The target is a helix-turn-helix protein from *Paraburkholderia megapolitana*, and the sequence shown may be a single domain of it. Proteins with this fold commonly bind DNA.

Target sequence: MSYQELISKALKGRSVNSVAKILGIPQPSLDRYVKGTQIPNYDVAFRMAEEAGVPPGEAFKMLADEAKRRKEEGQKPSFSRCSK

The binder is a nanobody, a single antibody domain that meets its target mainly through three loops, CDR1 to CDR3. Residues are numbered sequentially along each chain as shown, not by an antibody scheme.

Starting binder sequence: DVQLVESGGGLVQAGGSLRVSCAASGRSISDYNTGWFRQAPGKEREFVAAIGWITGRTYYADSVKGRFTISRDSAKNTVYLQMNSLKPEDTAVYYCAALEKGPISALTGPGEYTYWGQGTQVTVSS

Here is the predicted structure of the unmutated complex.
Amino acid sequence: MSYQELISKALKGRSVNSVAKILGIPQPSLDRYVKGTQIPNYDVAFRMAEEAGVPPGEAFKMLADEAKRRKEEGQKPSFSRCSK
Amino acid sequence: DVQLVESGGGLVQAGGSLRVSCAASGRSISDYNTGWFRQAPGKEREFVAAIGWITGRTYYADSVKGRFTISRDSAKNTVYLQMNSLKPEDTAVYYCAALEKGPISALTGPGEYTYWGQGTQVTVSS
């Protein structure tokens, strides 16, 4: 399952505004997750997985894979130092 | 399939406390949204509280917020409803319900839930 598939399953064709209220998060935050300009933290991601009916282990793996893909695409670490 | 059995109902004076339990068997409650509903004579079954299967986030009807607490114990495969500051208006049959891997948006609607217990009577006297 891809990050985009998780988002699609959580939205179910509903508006970003309505789903943000269901998830209990700010609409601008969900908008960024839908656009893909930011990936959610684990707390928000598990709310999305719950809304989508996706097992938490699958959601965790999907987030880890997406974060890795973005790091490789962006070529820079997401934190100040990645000597490791 | 999951089977649900409520217990712990009874007669209690107004202002008192009571804890009802919903023991699940057949499947782990960790895969289900679980909720409590209640039905007074002549009334429709109404939402009381629910807990999400992944997040464990709790949701309450406005009429019980601050007085009731839903919780779950996955090791005992049991969901609880702690009811404090009870009022005569809380008198009802309390039902436990479960929906496998249900969305947050389906937590409050009784028609969304697939599995139901037999109910336990809670009577609050003045």

The binding site combines helical residues of the target (I22, L23, F46, R47, A49, E50, E51 and P56) with loop residues (K12, R14, G24, G53, V54 and P55). Two neighbouring acids, E50 and E51, sit at its centre, with greasy patches around them and the basic R47 nearby.

In the starting binder, CDR2 covers E50 and its surroundings. W53 lies against E50, G53, V54 and P56, I54 fills a pocket lined by F46, A49, E50 and P56, and T55 hydrogen-bonds to E50. R57 rests on R47 despite their like charges. From CDR3, P103, I104 and S105 reach E51, and I104 also touches I22, R47 and E50.

The structures and the effects on binding are all computed: they are a prediction model's reasonable guesses, not measurements, and whether any of these designs really binds is unknown. Each step below edits the best design so far, called the baseline.

## Step 1: I54→R and R57→Y

The I54→R, R57→Y form of the binder is predicted to grip the target far less tightly than the baseline, which stays as it is. Before the edits, I54 of CDR2 sits among the target's F46, A49, E50 and P56, and R57 lies along R47. Afterwards the model gives no trustworthy placement of the binder, so the new contacts cannot be read. A likely factor is that arginine is too large and too polar for the greasy part of the I54 pocket, though R57→Y changes at the same time.

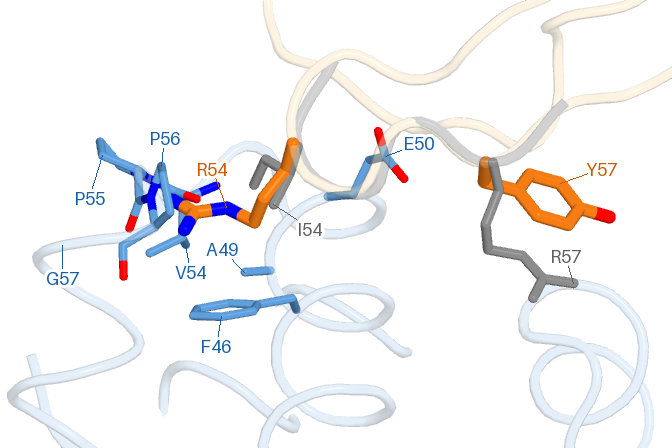
I54→R and R57→Y, old side chains gray and new ones orange, with the variant laid onto the earlier design's pose near the target's F46, A49, E50 and P56 in blue. These views use one predicted model apiece and draw its polar contacts as dashes; a bond that most other predictions lack is treated as absent in the text.

## Step 2: I54→M and S105→V

With I54→M and S105→V, the binder likely ranks far below the baseline, which is kept. I54 again starts in its pocket, while S105 of CDR3 touches the target's I22 and hydrogen-bonds to E51. No dependable pose emerges for the variant. Valine cannot replace the hydrogen bond of the serine side chain, which may contribute; methionine is still greasy, so polarity does not explain any harm at position 54.

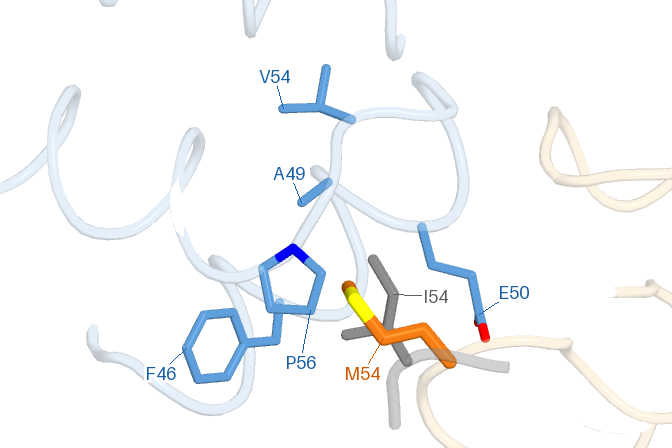
I54→M beside the target's F46, A49, E50, V54 and P56.

## Step 3: I54→V and R57→S

Against the baseline, I54→V with R57→S likely loses on binding by a wide margin, and neither edit is carried forward. Valine keeps the branched, greasy character of I54 but is smaller, so it may fill the pocket less well. Serine removes most of the long R57 side chain that lies on the target's R47. The binder's position is again unresolved, and the two effects cannot be separated.

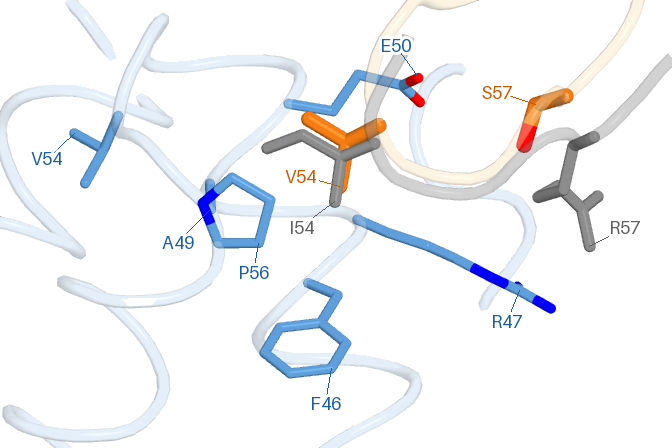
I54→V and R57→S near the target's F46, R47, A49, E50 and P56.

## Step 4: G102→T and I104→L

Seemingly, the G102→T, I104→L variant's affinity for the target is much lower than that of the baseline, which is retained. G102 of CDR3 only grazes the target's E50. I104 touches I22, R47 and E50, and its backbone hydrogen-bonds to E51. Leucine is as greasy as isoleucine and the same size, so a change of shape or the loss of the flexible glycine may matter. With no reliable pose, this remains open.

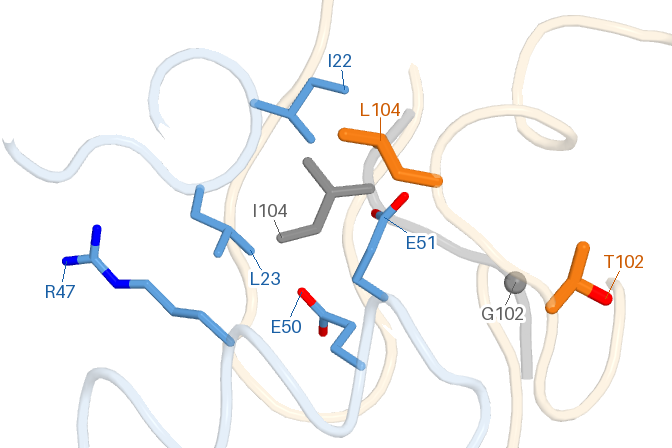
G102→T and I104→L near the target's I22, L23, R47, E50 and E51.

## Step 5: W53→H and S105→R

Swapped into the baseline, the W53→H, S105→R change is predicted to impair binding severely, so the baseline does not move. W53 of CDR2 spreads over the target's E50, G53, V54 and P56, and S105 of CDR3 bonds to E51. Histidine offers a much smaller ring than tryptophan, which probably covers less of that surface. Arginine might have been expected to suit the acidic E51, but it is far bulkier than serine, and the model places the variant nowhere with confidence.

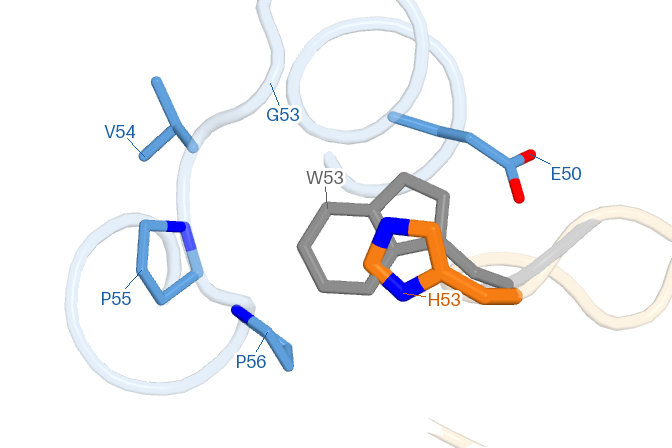
W53→H, with the variant laid onto the earlier design's pose, near the target's E50, G53, V54, P55 and P56.

## Step 6: L99→Y and K101→R

The L99→Y, K101→R form of the binder is predicted to grip the target more tightly than the baseline, and it becomes the new baseline. Neither edited CDR3 residue gains a contact: position 99 has no lasting one before or after, and position 101 brushes the target's G53 and P55 in both designs. The differences lie elsewhere. The W53 side chain now hydrogen-bonds to the backbone of E50, and that of R57 to the backbone of L23, while I104 lets go of I22. The added hydrogen bonds may account for the gain, but neither edit can be credited alone.

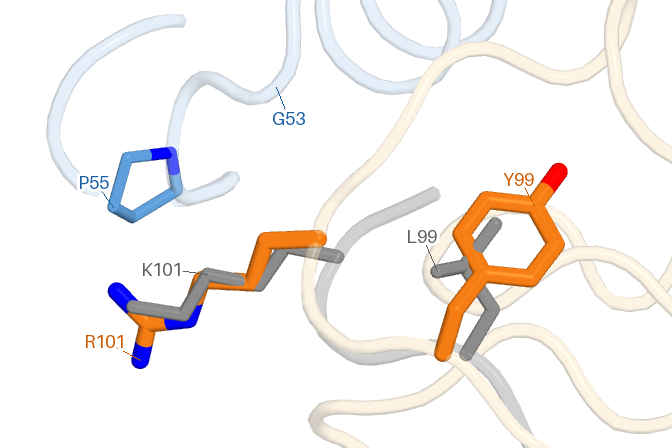
L99→Y and K101→R, with the target's G53 and P55.

## Step 7: G56→L and I104→Y

With G56→L and I104→Y, the binder likely ranks above the baseline, and both edits are carried forward. Position 56 of CDR2 skims the target's E50 before and after. Y104, like I104, lies against E50 and keeps its backbone hydrogen bond to E51. The R57 side chain now hydrogen-bonds to the backbone of I22. Tyrosine's larger aromatic ring may cover E50 more fully, though the listed contacts at position 104 are unchanged and the edits are not tested apart.

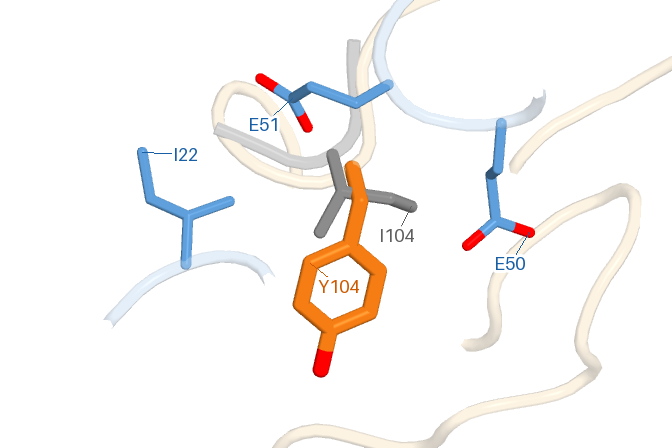
I104→Y near the target's I22, E50 and E51.

## Step 8: T55→K and Y104→S

Against the baseline, T55→K with Y104→S likely loses heavily on binding, and the baseline is unchanged. K55 forms a salt bridge with the target's D43 and still touches F46 and R47, but it gives up T55's packing on E50 and one of its hydrogen bonds there. S104 bonds to E51 yet no longer lies against E50. Contacts from I54 to F46 and from P103 to E51 also vanish, as does the backbone bond from S105 to E51. The new charge pair seemingly does not repay these combined losses.

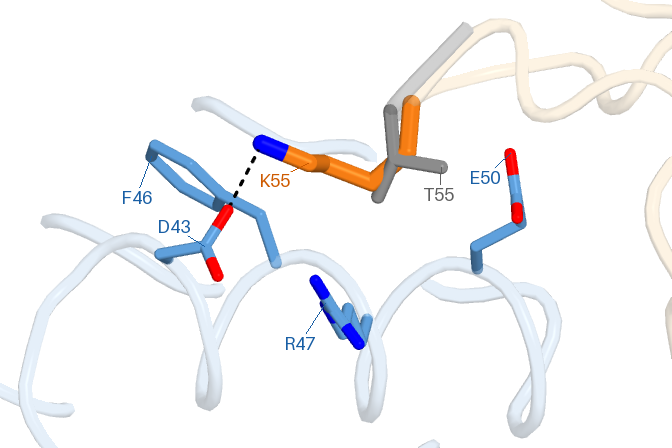
T55→K near the target's D43, F46, R47 and E50.

## Step 9: R57→I and R101→N

Seemingly, the R57→I, R101→N variant's affinity for the target is far lower than that of the baseline, which remains in place. R57 of CDR2 starts with its side chain bonded to the backbone of the target's I22 and resting on R47; R101 of CDR3 only grazes G53 and P55. Isoleucine removes the awkward like charge beside R47, but it cannot make the hydrogen bond, which may matter more. The variant has no settled pose to confirm this.

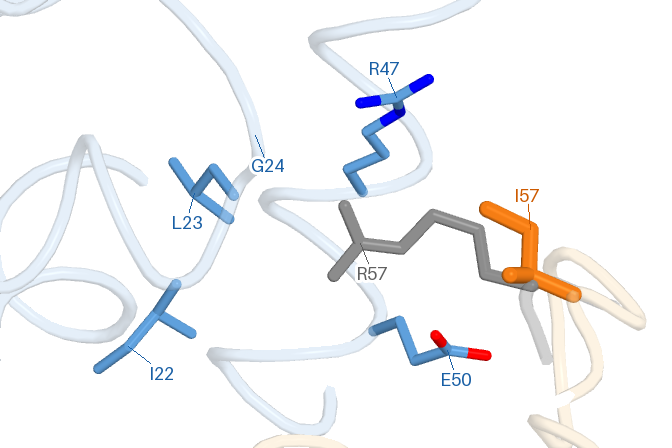
R57→I near the target's I22, L23, G24, R47 and E50.

## Step 10: L56→Y and G102→R

Swapped into the baseline, the L56→Y, G102→R change is predicted to impair binding greatly, and it is not kept. Both positions merely skim the target's E50 beforehand, so no major contact is being removed directly. Arginine could in principle attract the acidic E50, but replacing the smallest residue with a long side chain may disturb the CDR3 loop. The contacts do not settle the matter, since the model finds no firm placement.

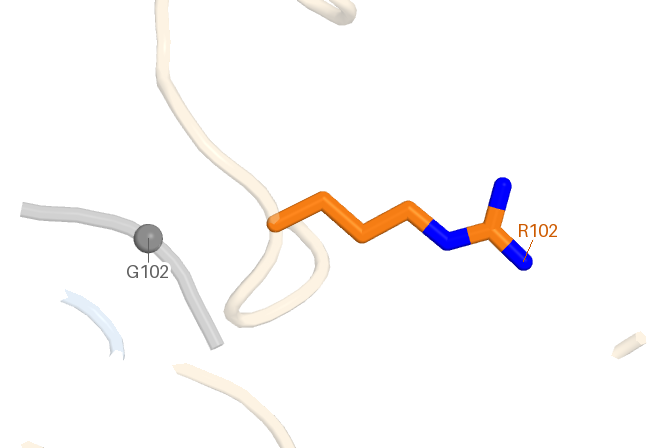
G102→R, with the variant laid onto the earlier design's pose and no target residue close enough to be drawn.

## Step 11: Y104→K and S105→A

The Y104→K, S105→A form of the binder is predicted to grip the target far less tightly than the baseline, which stands. Y104 lies against the target's E50 and bonds through its backbone to E51; K104 just brushes R14 and E51. S105 hydrogen-bonds to R14 and E51 and touches I22, whereas A105 has no lasting contact. P103 also comes away from E51. Alanine lacks the hydroxyl group needed for the serine side chain's bonds, a plausible part of the loss.

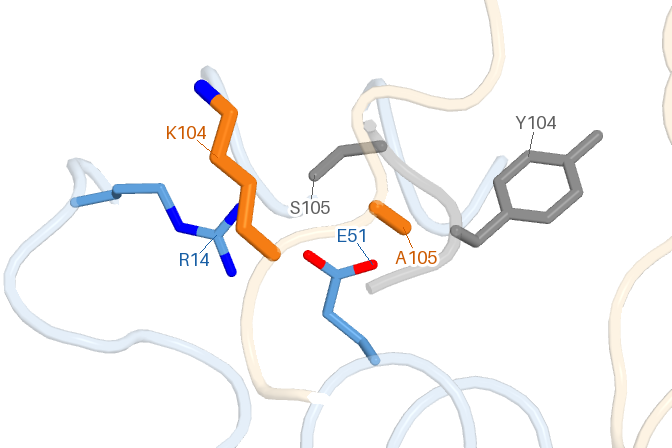
Y104→K and S105→A, with the old binder laid onto the new pose, near the target's R14 and E51.

## Step 12: T55→S and P103→G

With T55→S and P103→G, the binder likely ranks far below the baseline, which is left as it was. T55 of CDR2 touches the target's F46, R47 and E50 and hydrogen-bonds to E50; P103 of CDR3 lies on E51. Serine retains the hydroxyl but lacks threonine's methyl group, while glycine has no side chain to rest on E51 and makes the loop more flexible. Either could contribute, but no reliable pose shows which.

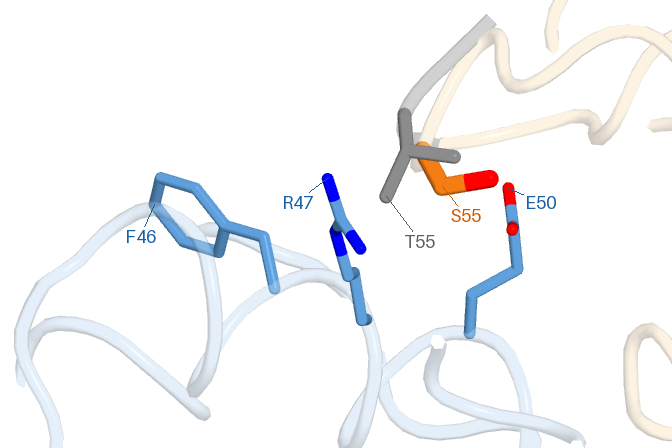
T55→S, with the variant laid onto the earlier design's pose, near the target's F46, R47 and E50.

## Step 13: G109→I and P110→E

Against the baseline, G109→I with P110→E likely wins on binding, and the pair joins the baseline. Both positions lie late in CDR3, and neither has a lasting contact with the target before or after. No other contact changes either, so the interface does not explain the gain. An effect on the shape of the loop is possible but not shown.

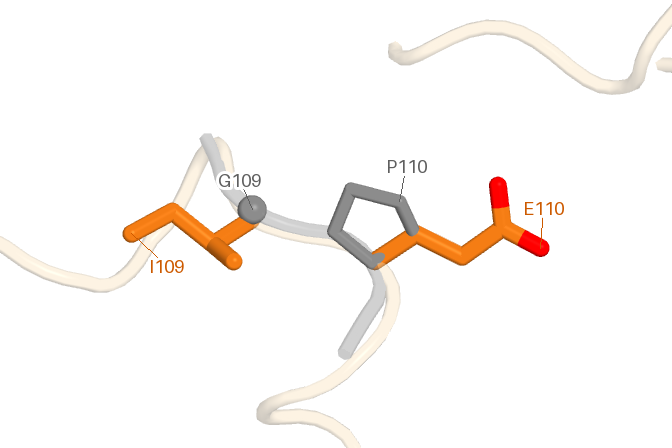
G109→I and P110→E, with no target residue close enough to be drawn.

## Step 14: N33→H and Y104→L

Seemingly, the N33→H, Y104→L variant's affinity for the target is far lower than that of the baseline, which is kept. H33 of CDR1 now rests on the target's E50, which N33 only skims. L104 keeps the contacts of Y104 and adds I22, and the W53 side chain bonds to the backbone of E50. Against this, R57 loses its bond to the backbone of I22, P103 leaves E51 and S105 leaves I22. The losses around the edits may outweigh the local gains.

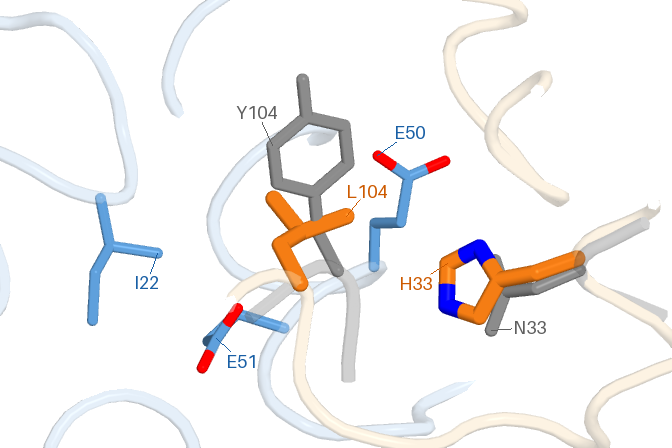
N33→H and Y104→L near the target's I22, E50 and E51.

## Step 15: I54→L and Y104→S

Swapped into the baseline, the I54→L, Y104→S change is predicted to impair binding strongly, and the baseline holds. L54 keeps every listed contact of I54: the target's F46, A49, E50 and P56, plus the backbone bond to E50. S104 bonds to E51 but loses the tyrosine's packing on E50. W53 and R101 gain contacts, while R57 loses both its bond to I22 and its hold on R47, and S105 loses its backbone bond to E51. Serine's small size may leave E50 less covered.

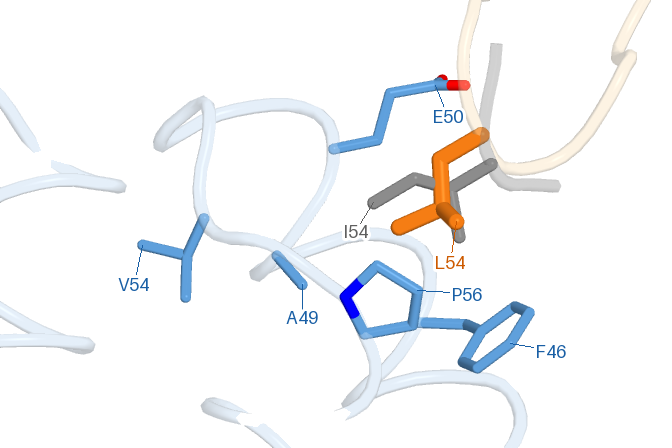
I54→L near the target's F46, A49, E50, V54 and P56.

## Step 16: L56→N and P103→K

The L56→N, P103→K form of the binder is predicted to grip the target far less tightly than the baseline, so neither edit is adopted. L56 only skims the target's E50, whereas P103 rests on E51. Lysine's positive charge could suit E51, but it gives up proline's rigid, compact shape, and asparagine is more polar than leucine. Without a dependable pose, the cause stays unresolved.

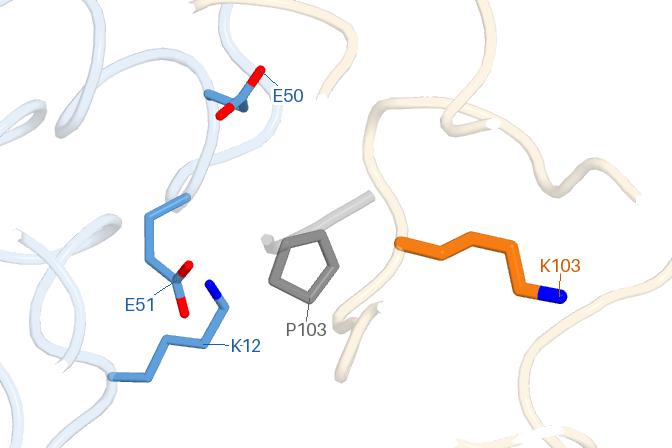
P103→K, with the variant laid onto the earlier design's pose, near the target's K12, E50 and E51.

## Best design

The best design is the baseline formed at step 13. It carries G56→L, L99→Y, K101→R, I104→Y, G109→I and P110→E, and it is predicted to bind far better than the starting binder.

Final binder sequence: DVQLVESGGGLVQAGGSLRVSCAASGRSISDYNTGWFRQAPGKEREFVAAIGWITLRTYYADSVKGRFTISRDSAKNTVYLQMNSLKPEDTAVYYCAAYERGPYSALTIEGEYTYWGQGTQVTVSS

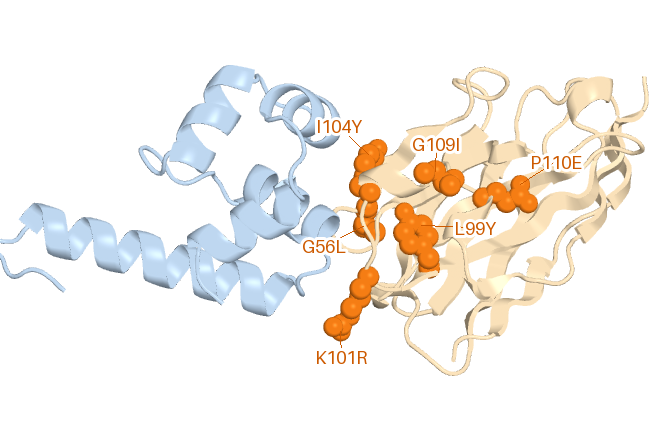
The whole final complex, target pale blue and binder pale orange, with the side chains that differ from the start (L56, Y99, R101, Y104, I109 and E110) as orange spheres.

## What this target wants from a binder

The predictions favor a binder that covers E50 with CDR2 and holds E51 with CDR3. All edits come in pairs, so each lesson below is a tendency, not an isolated effect.

In CDR2, they favor a broad aromatic ring at 53, over E50, G53, V54 and P56, and isoleucine at 54. Arginine, methionine, valine and leucine at 54 all appear in losing pairs, although leucine keeps the same contacts. Threonine at 55 combines a hydrogen bond to E50 with packing, and neither lysine nor serine matches it in the pairs tried. Arginine at 57 is worth keeping despite the nearby R47, because its side chain can also bond to the target's backbone. Leucine at 56 belongs to a winning pair, but it hardly meets the target.

In CDR3, the predictions favor proline at 103, tyrosine at 104 and serine at 105, a small side chain that can hydrogen-bond to R14 and E51. Glycine at 102 is best left alone. The gains that include positions 99, 101, 109 and 110 come without new contacts from those residues, so they offer no clear rule about side chains.

What to avoid is trading a well-fitted contact for charge alone. Lysine or arginine near E50 and E51 looks attractive on paper, yet every pair that places one at 54, 55, 102, 103, 104 or 105 is predicted to lose badly.